Side-chain recognition between a nanobody and ComFB

The target was the competence protein ComFB from Cyanophyceae, or possibly one domain of it. Its site was largely helical, formed by two separate stretches of the chain, and mixed aliphatic, aromatic and acidic side chains.

Target sequence: MSKTITNLTLPVVTEVVETVLELYPDHPYQQAFASPDLRDKLIAHILSRIPNQYTAIDNDDDDSMPSQLSSSTYGSELKLQIESIVYDGIQHVFTANAEWISHHVPESVTAGTDPSHWFG

Starting nanobody sequence: EVQVVESGGGLVQPGGSLRLSCAASGFTSSSGKYSIGWYRQAPGNQHERVAIIGSDGYILYPDSVKGRFTISRDNAKNTGYLQMNSLKSEDTAVYYCATVIPDSRGFYNPYWGQGTQVTVSS

Predicted starting complex, target first:
Amino acid sequence: MSKTITNLTLPVVTEVVETVLELYPDHPYQQAFASPDLRDKLIAHILSRIPNQYTAIDNDDDDSMPSQLSSSTYGSELKLQIESIVYDGIQHVFTANAEWISHHVPESVTAGTDPSHWFG
Amino acid sequence: EVQVVESGGGLVQPGGSLRLSCAASGFTSSSGKYSIGWYRQAPGNQHERVAIIGSDGYILYPDSVKGRFTISRDNAKNTGYLQMNSLKSEDTAVYYCATVIPDSRGFYNPYWGQGTQVTVSS
């Protein structure tokens, strides 16, 4: 009663998404994908387009140990596939939600105490 | 049409240095900072990320190149650079830059160059 099916690919996808988003401007891209809804759509898009790797983990340890060594080799190949698809996914999800993003991701707040911000 | 062109590759001895350039053109002026990811692919290996400088200035190097490679950019020229020092034979690869550039609608799209060969050989 104590097995959990764990997606070994999801942590890799999450890391790659964070890294690739650094190439995009903070506004509106990084702020848009700080939204849990858009982030989940992006991750779902990616996971639907790559081979996923899963393992079953017994709650009490000993019978689930052997899978640790095999994931390092396949993780490298999978990471390259993930990067290509992350770029495509960002473009896809952002474009499909552009109207929502334009209304819900503010470019700046109005409360300026710095006069140079008012002119720039 | 946007173009991204890498240059600066070549043959170098171990311990040597090379400076790669990534120049982007064919788009209207950008109000943001130019961002660059450098990647490499050696024969028989998959792509590896070797440096990123994000639009906000975030910089990342993997352990394999940390301390030896330095990424920089010139936003006025839409050009990025990868200074590679203390080169080793395992650095032999085709090096690609990737960047994201706005189209006329303001959507940012990824672009890659065709790559520049770096060969480190005694």

All structures and outcomes here were computed, and none was tested by experiment. Numbering runs sequentially along each chain and follows no antibody scheme. Each round edited the nanobody's parent sequence, meaning the best design up to that point.

In the starting model, binder S35, I52 and V100 gathered around target L23. CDR2 lay beside target E22, CDR3 reached target Y24, Y29 and F94, and framework residues met target L80, E83 and Y87.

Round 1 combined S30->D, S35->K and Y108->I. S30 had no stable partner, S35 hydrogen-bonded to the backbone of target L23, and Y108 rested against target Y24, P25 and Y29. Introducing these edits brought a large decline in predicted binding. No reliable pose emerged, so crowding by the lysine and loss of the aromatic ring were only possible causes.

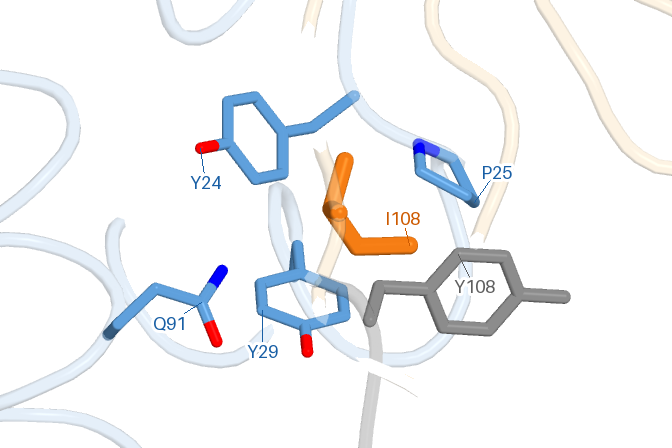
Y108->I beside target Y24, P25 and Y29, with the old side chain gray, the new one orange and target residues blue. These views use one predicted model apiece and draw its polar contacts as dashes; the discussion ignores those that don't recur across predictions.

Round 2 made I52->L, G54->H and Y108->F. In CDR2, I52 lay against target T19 and L23 and G54 grazed E22 and L23, while Y108 in CDR3 met the patch around target P25. With these edits included, the binder was expected to fall far short of the parent sequence. It could not be placed with confidence, although two of the edits were chemically conservative.

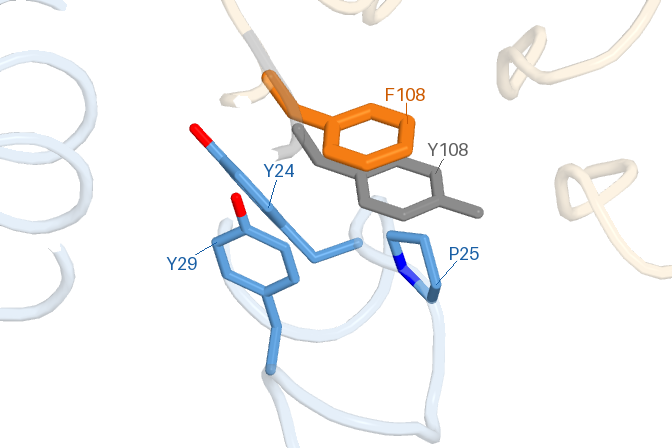
Y108->F with target Y24, P25 and Y29.

Round 3 paired G37->L in CDR1 with Y58->K in CDR2. The glycine scarcely reached target L23, and the tyrosine leaned on target E22. Taken together, the edits appeared to favor predicted binding strongly, and the variant became the parent sequence. L37 packed against L23, and K58 formed a salt bridge with E22. Binder H47 gained contacts with target S76 and E83, while Y39 lost its hydrogen bond to target Y87. Added nonpolar contact, complementary charge or both could have accounted for the gain.

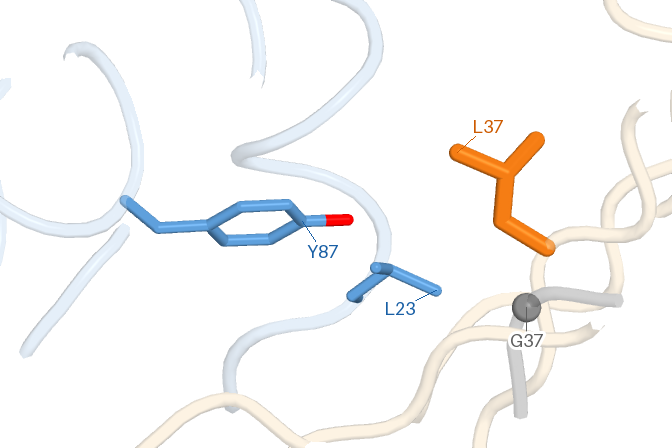
G37->L with target L23 and Y87.

Round 4 placed S55->R, K58->R and L60->K in CDR2. S55 hydrogen-bonded to the target backbone at E22 and Y24, K58 paired with E22, and L60 had no lasting contact. The prediction for this trio: likely a far poorer binder than the parent sequence. R58 and K60 both formed salt bridges with E22, and R55 lay along target L23, Y24 and P25, but the serine's hydrogen bonds were gone and binder F107 had left target A98. Extra charge pairing apparently did not offset the losses.

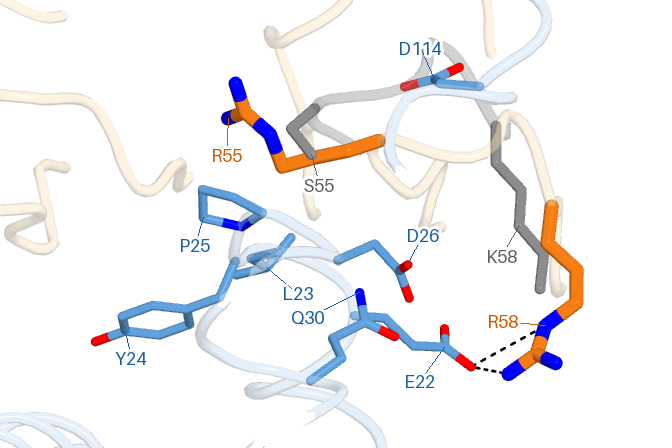
S55->R and K58->R with target E22, L23, Y24 and P25.

Round 5 tried L37->F, G54->R and V100->T. L37 touched target L23, G54 brushed E22, and V100 in CDR3 covered L23 and Y24. Modelled with the target, the variant seemed a weaker binder. F37 kept the L23 contact, R54 paired with target D26, and T100 added a hydrogen bond to the L23 backbone. However, binder I52 lost L23 and S55 lost its backbone bond to E22, suggesting that the new contacts came at the expense of CDR2's fit.

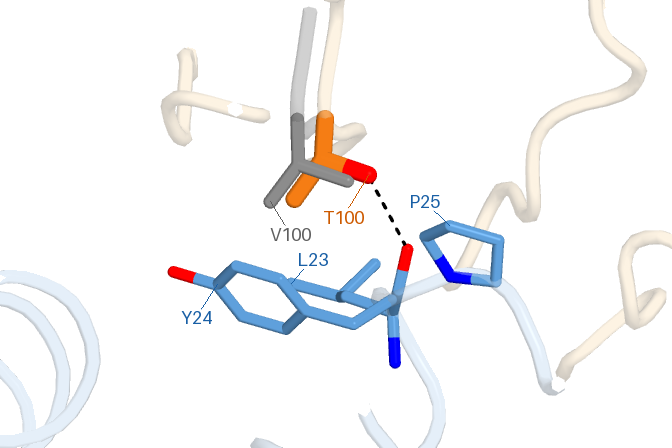
V100->T with target L23, Y24 and P25.

Round 6 made S55->D, V100->L and Y108->H, at three positions that all contacted target Y24. Their introduction gave a steep drop in computed binding, with no dependable pose. An aspartate near target E22 may have been repelled, though either CDR3 edit could also have disturbed the packing.

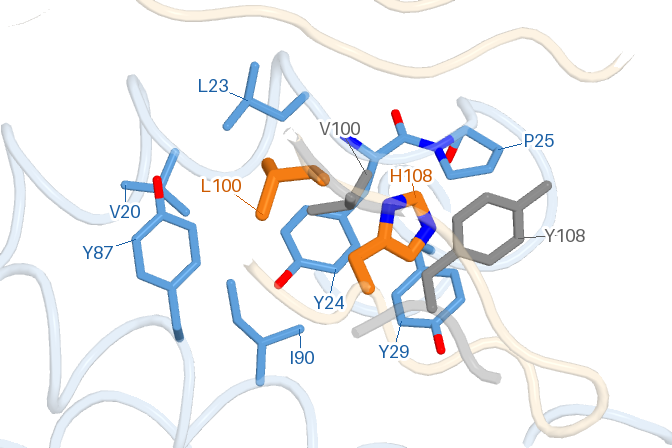
Y108->H and V100->L, laid onto the parent's pose, with target L23, Y24, Y29 and Y87.

Round 7 combined I52->F, G106->A and F107->I. I52 then lay against target E22 and L23, G106 skimmed Y29, and F107 rested on target F94 and A98. As long as it carried these edits, the binder was predicted to trail the parent sequence by a wide margin. F52 kept the same partners, but the pose shifted, A106 had no steady contact, I107 only grazed target Y29 and T95, and binder K58 lost its salt bridge. Isoleucine may have lacked the reach of the ring it replaced.

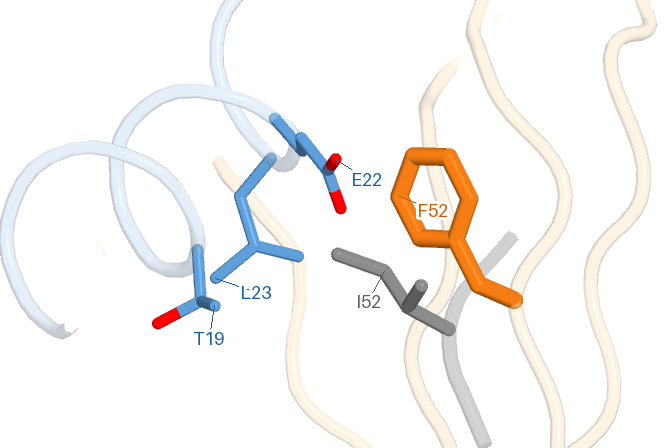
I52->F with target T19, E22 and L23.

Round 8 applied S55->R and K58->R, this time with L60 unchanged. Both old residues engaged target E22, one through its backbone and one through its charge. On its own, the pair appeared to disfavor binding heavily in the model. The nanobody took a different pose, with R55 pairing with target D88 and R58 hydrogen-bonding to Q91. The arginines may have favored a competing arrangement on the other helical stretch.

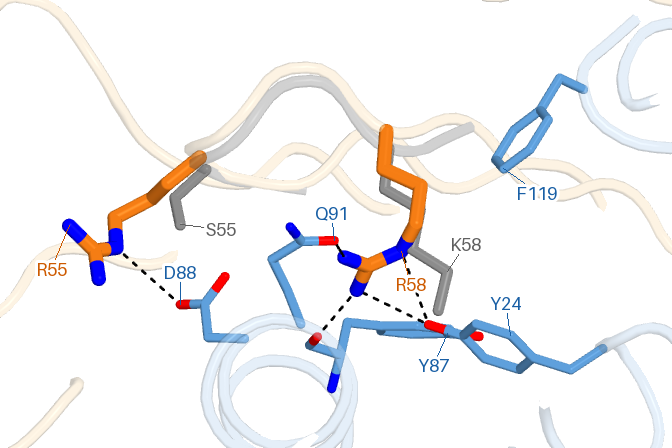
S55->R and K58->R with target Y87, D88 and Q91, the old binder laid onto the new pose.

Round 9 made L37->G, S55->R and L60->K. L37 touched target L23, S55 held the target backbone at E22 and Y24, and L60 had no regular partner. The prediction for this set: likely a better binder than the parent sequence, which it replaced. R55 kept the backbone bond to E22 while lying along L23, Y24 and P25, and K60 formed a salt bridge with E22. G37 hardly reached L23, but binder Y39 gained hydrogen bonds to target E83 and Y87 as H47 released S76 and E83. This variant differed from that of round 4 only in having G37 and K58, so the value of R55 and K60 seemed to depend on one or both of those positions.

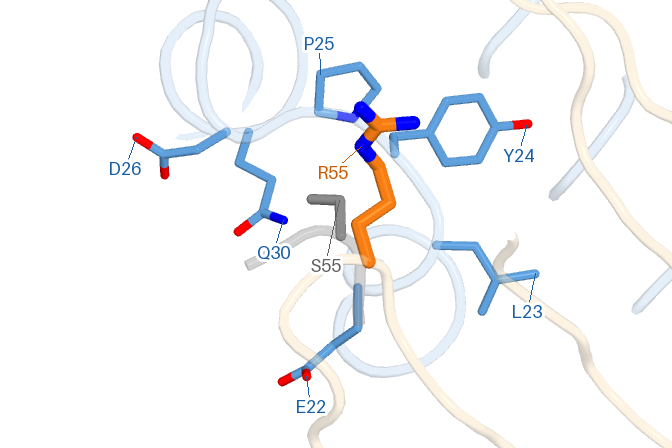
S55->R with target E22, L23, Y24 and P25.

Round 10 paired I52->R with Y108->P, replacing side chains that met target T19 and L23, and Y24, P25 and Y29, respectively. In the modelled complex this seemed a much weaker binder, without a trustworthy pose. A charge beside L23 could have been costly, and proline lacks both an aromatic ring and a backbone amide hydrogen.

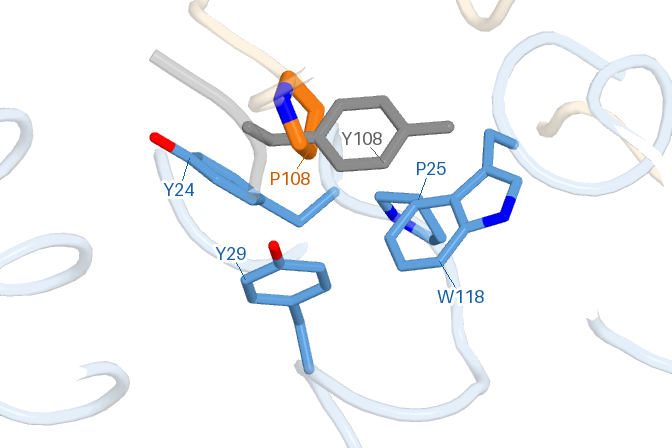
Y108->P with target Y24, P25 and Y29.

Round 11 combined G54->S, R55->Q and Y108->D. G54 lightly touched target E22 and L23, while R55 and Y108 shared target Y24 and P25. Introducing the three produced a large fall in predicted binding, and the binder's placement was uncertain. A small, charged aspartate was plausibly a poor match for a patch made of rings, but its effect was not isolated.

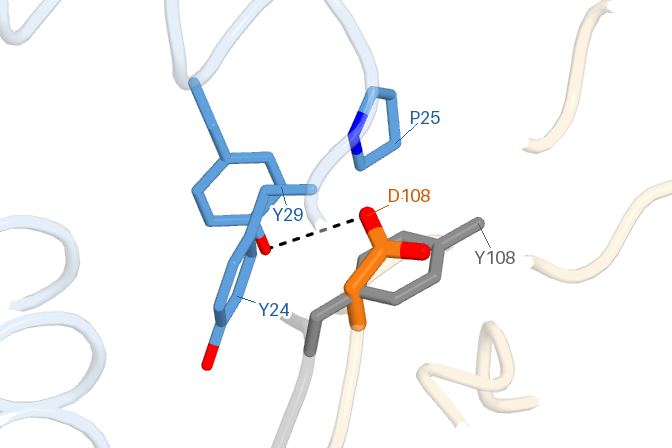
Y108->D with target Y24, P25 and Y29.

Round 12 made R55->S and Y108->T, again changing both residues that lay on target P25. With these included, the binder was expected to underperform the parent sequence severely, and no convincing pose was found. Serine at 55 had supported a defined pose in earlier parents, so suspicion fell mainly on the loss of Y108.

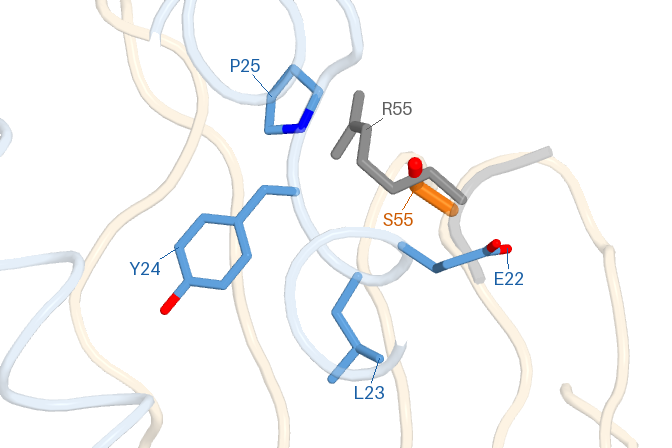
R55->S, laid onto the parent's pose, with target E22, L23, Y24 and P25.

Round 13 tried I52->S and F107->M. I52 covered target T19 and L23, and F107 covered target F94 and A98. Together, the edits appeared to disfavor predicted binding. S52 barely reached T19 and M107 retained only F94. Binder R49 also lost a salt bridge to target E15, and binder A98 and V100 drew away from target Y87. Thinner nonpolar packing in two places was a likely cause.

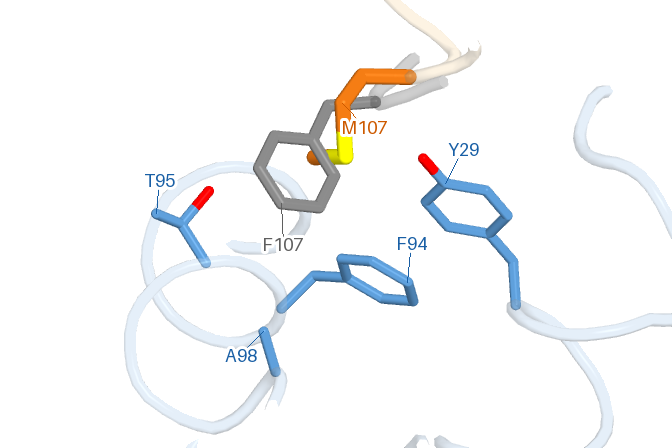
F107->M with target F94, T95 and A98.

Round 14 changed CDR3 through V100->M, N109->T and P110->W. V100 touched target L23, Y24 and Y87, N109 hydrogen-bonded to Q91, and P110 lay against Y87 and Q91. The computed verdict: likely a far poorer binder than the parent sequence. There was no reliable pose to inspect, though two enlarged side chains might have crowded the surface around Y87.

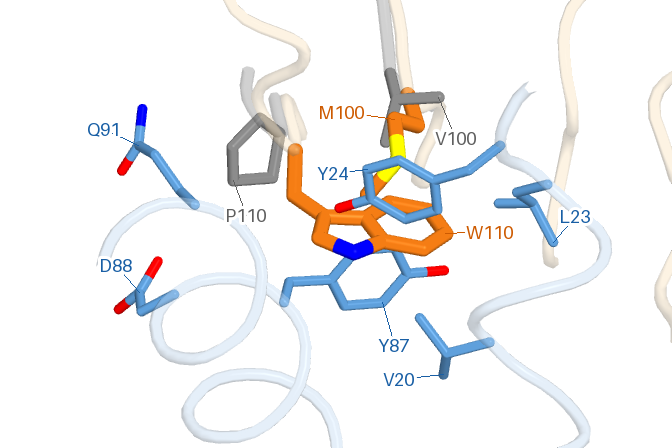
P110->W and V100->M, laid onto the parent's pose, with target L23, Y24, Y87 and Q91.

Round 15 combined K60->N, N109->L and P110->W. K60 paired with target E22, and the two CDR3 residues shared target Q91. Modelled in the complex, the variant was seemingly a weaker binder. N60 hydrogen-bonded to E22, L109 rested on Q91, and W110 spread over target S84, Y87 and D88, with a hydrogen bond to D88. The tryptophan thus found room, but the salt bridges of binder K60 and R49 were lost, which may have outweighed its contacts.

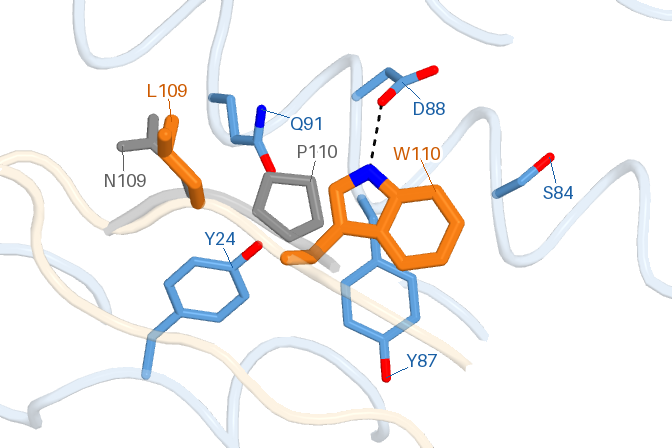
P110->W and N109->L with target S84, Y87, D88 and Q91.

Round 16 made I53->R, V100->T and Y108->F. I53 in CDR2 only brushed target L23, whereas V100 and Y108 both packed against target Y24. Introducing them led to a sharp decline in predicted binding and left the pose unresolved. Added polarity near L23 or removal of the tyrosine hydroxyl could have contributed.

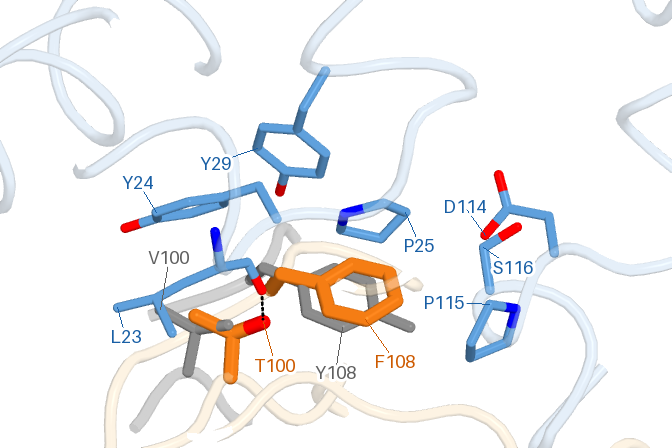
Y108->F and V100->T with target L23, Y24, P25 and Y29.

Round 17 edited consecutive CDR3 residues with F107->L, Y108->F and N109->S. Their target partners had been F94 and A98, the patch around P25, and Q91, respectively. Carrying these edits, the binder was predicted to lag far behind the parent sequence. F108 and S109 preserved the local contacts, but L107 met target F119 instead. Binder R55 lost its backbone bond to E22, and the framework gave up polar contacts with target E83 while gaining others at S76. A changed CDR3 fit may have been transmitted across the interface.

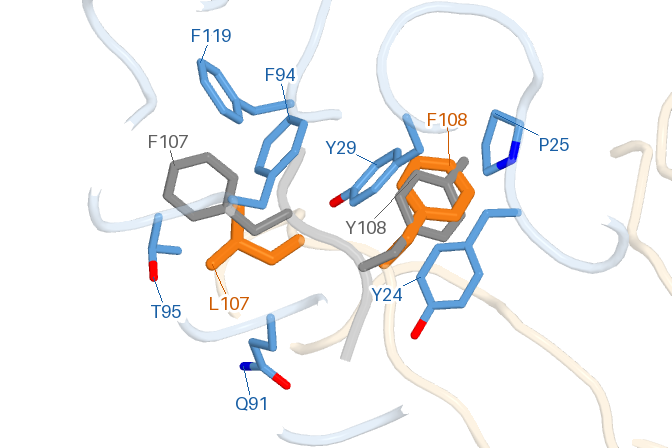
Y108->F and F107->L with target Y24, P25, Y29, F94 and F119.

Round 18 paired I36->L in CDR1 with G54->V in CDR2. Both old residues made only glancing contact with target L23, and G54 also with E22. As a pair, the edits appeared strongly unfavorable to computed binding. The new side chains still hardly touched the target, yet the pose shifted and binder Y39 lost target E83 and Y87. Local contacts did not explain this, although valine may not have suited a backbone shape open to glycine.

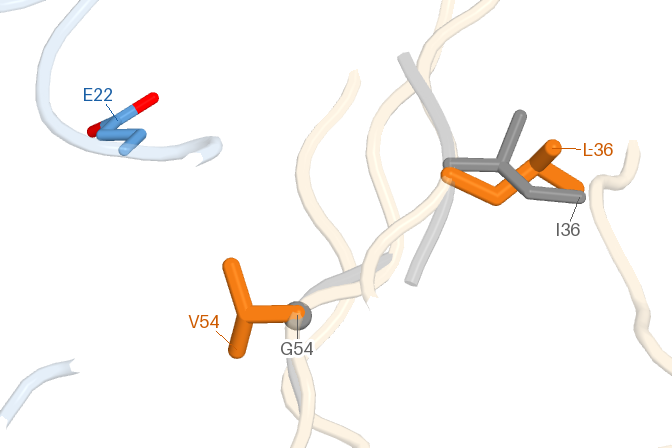
G54->V and I36->L with target E22, the old binder laid onto the new pose.

The best design overall was the variant from round 9, which differed from the start by S55->R, Y58->K and L60->K. It ranked far above the start in predicted binding, and its interface was modelled with moderate confidence.

Final nanobody sequence: EVQVVESGGGLVQPGGSLRLSCAASGFTSSSGKYSIGWYRQAPGNQHERVAIIGRDGKIKYPDSVKGRFTISRDNAKNTGYLQMNSLKSEDTAVYYCATVIPDSRGFYNPYWGQGTQVTVSS

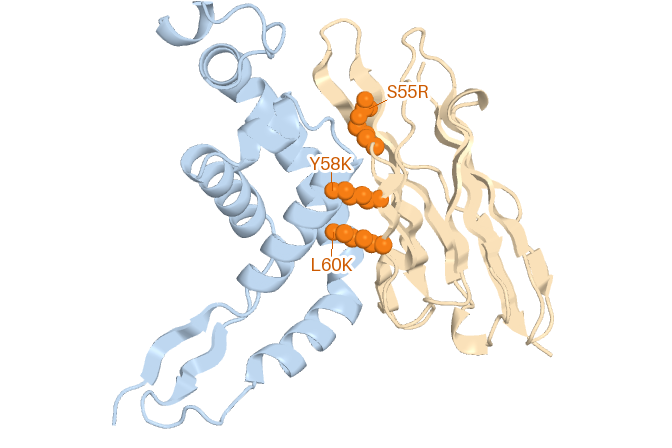
The whole final complex, with the target pale blue, the binder pale orange and side chains that differ from the start as orange spheres.

The predictions favored a binder that surrounded target L23 with compact side chains, namely S35 and the nonpolar I52 and V100, and brought positive charge toward target E22. K60 supplied that salt bridge in the final model, as K58 had earlier, while R55 combined a backbone hydrogen bond with packing along target L23 to P25. In CDR3 they favored aromatic rings, Y108 against target Y24, P25 and Y29 and F107 against target F94 and A98, followed by N109 and P110 at target Q91. The framework completed the interface, with Y39 and W112 at target Y87 and R49 pairing with target E15 and E83.

The predictions disfavored every variant that replaced Y108, even with phenylalanine, as well as those that altered I52, V100 or F107, enlarged G54, or put arginine at 58. Those edits always came with others, so their individual costs remained inferences. Across the series, the models favored adding complementary charge near target E22 while preserving the existing packing and backbone hydrogen bonds.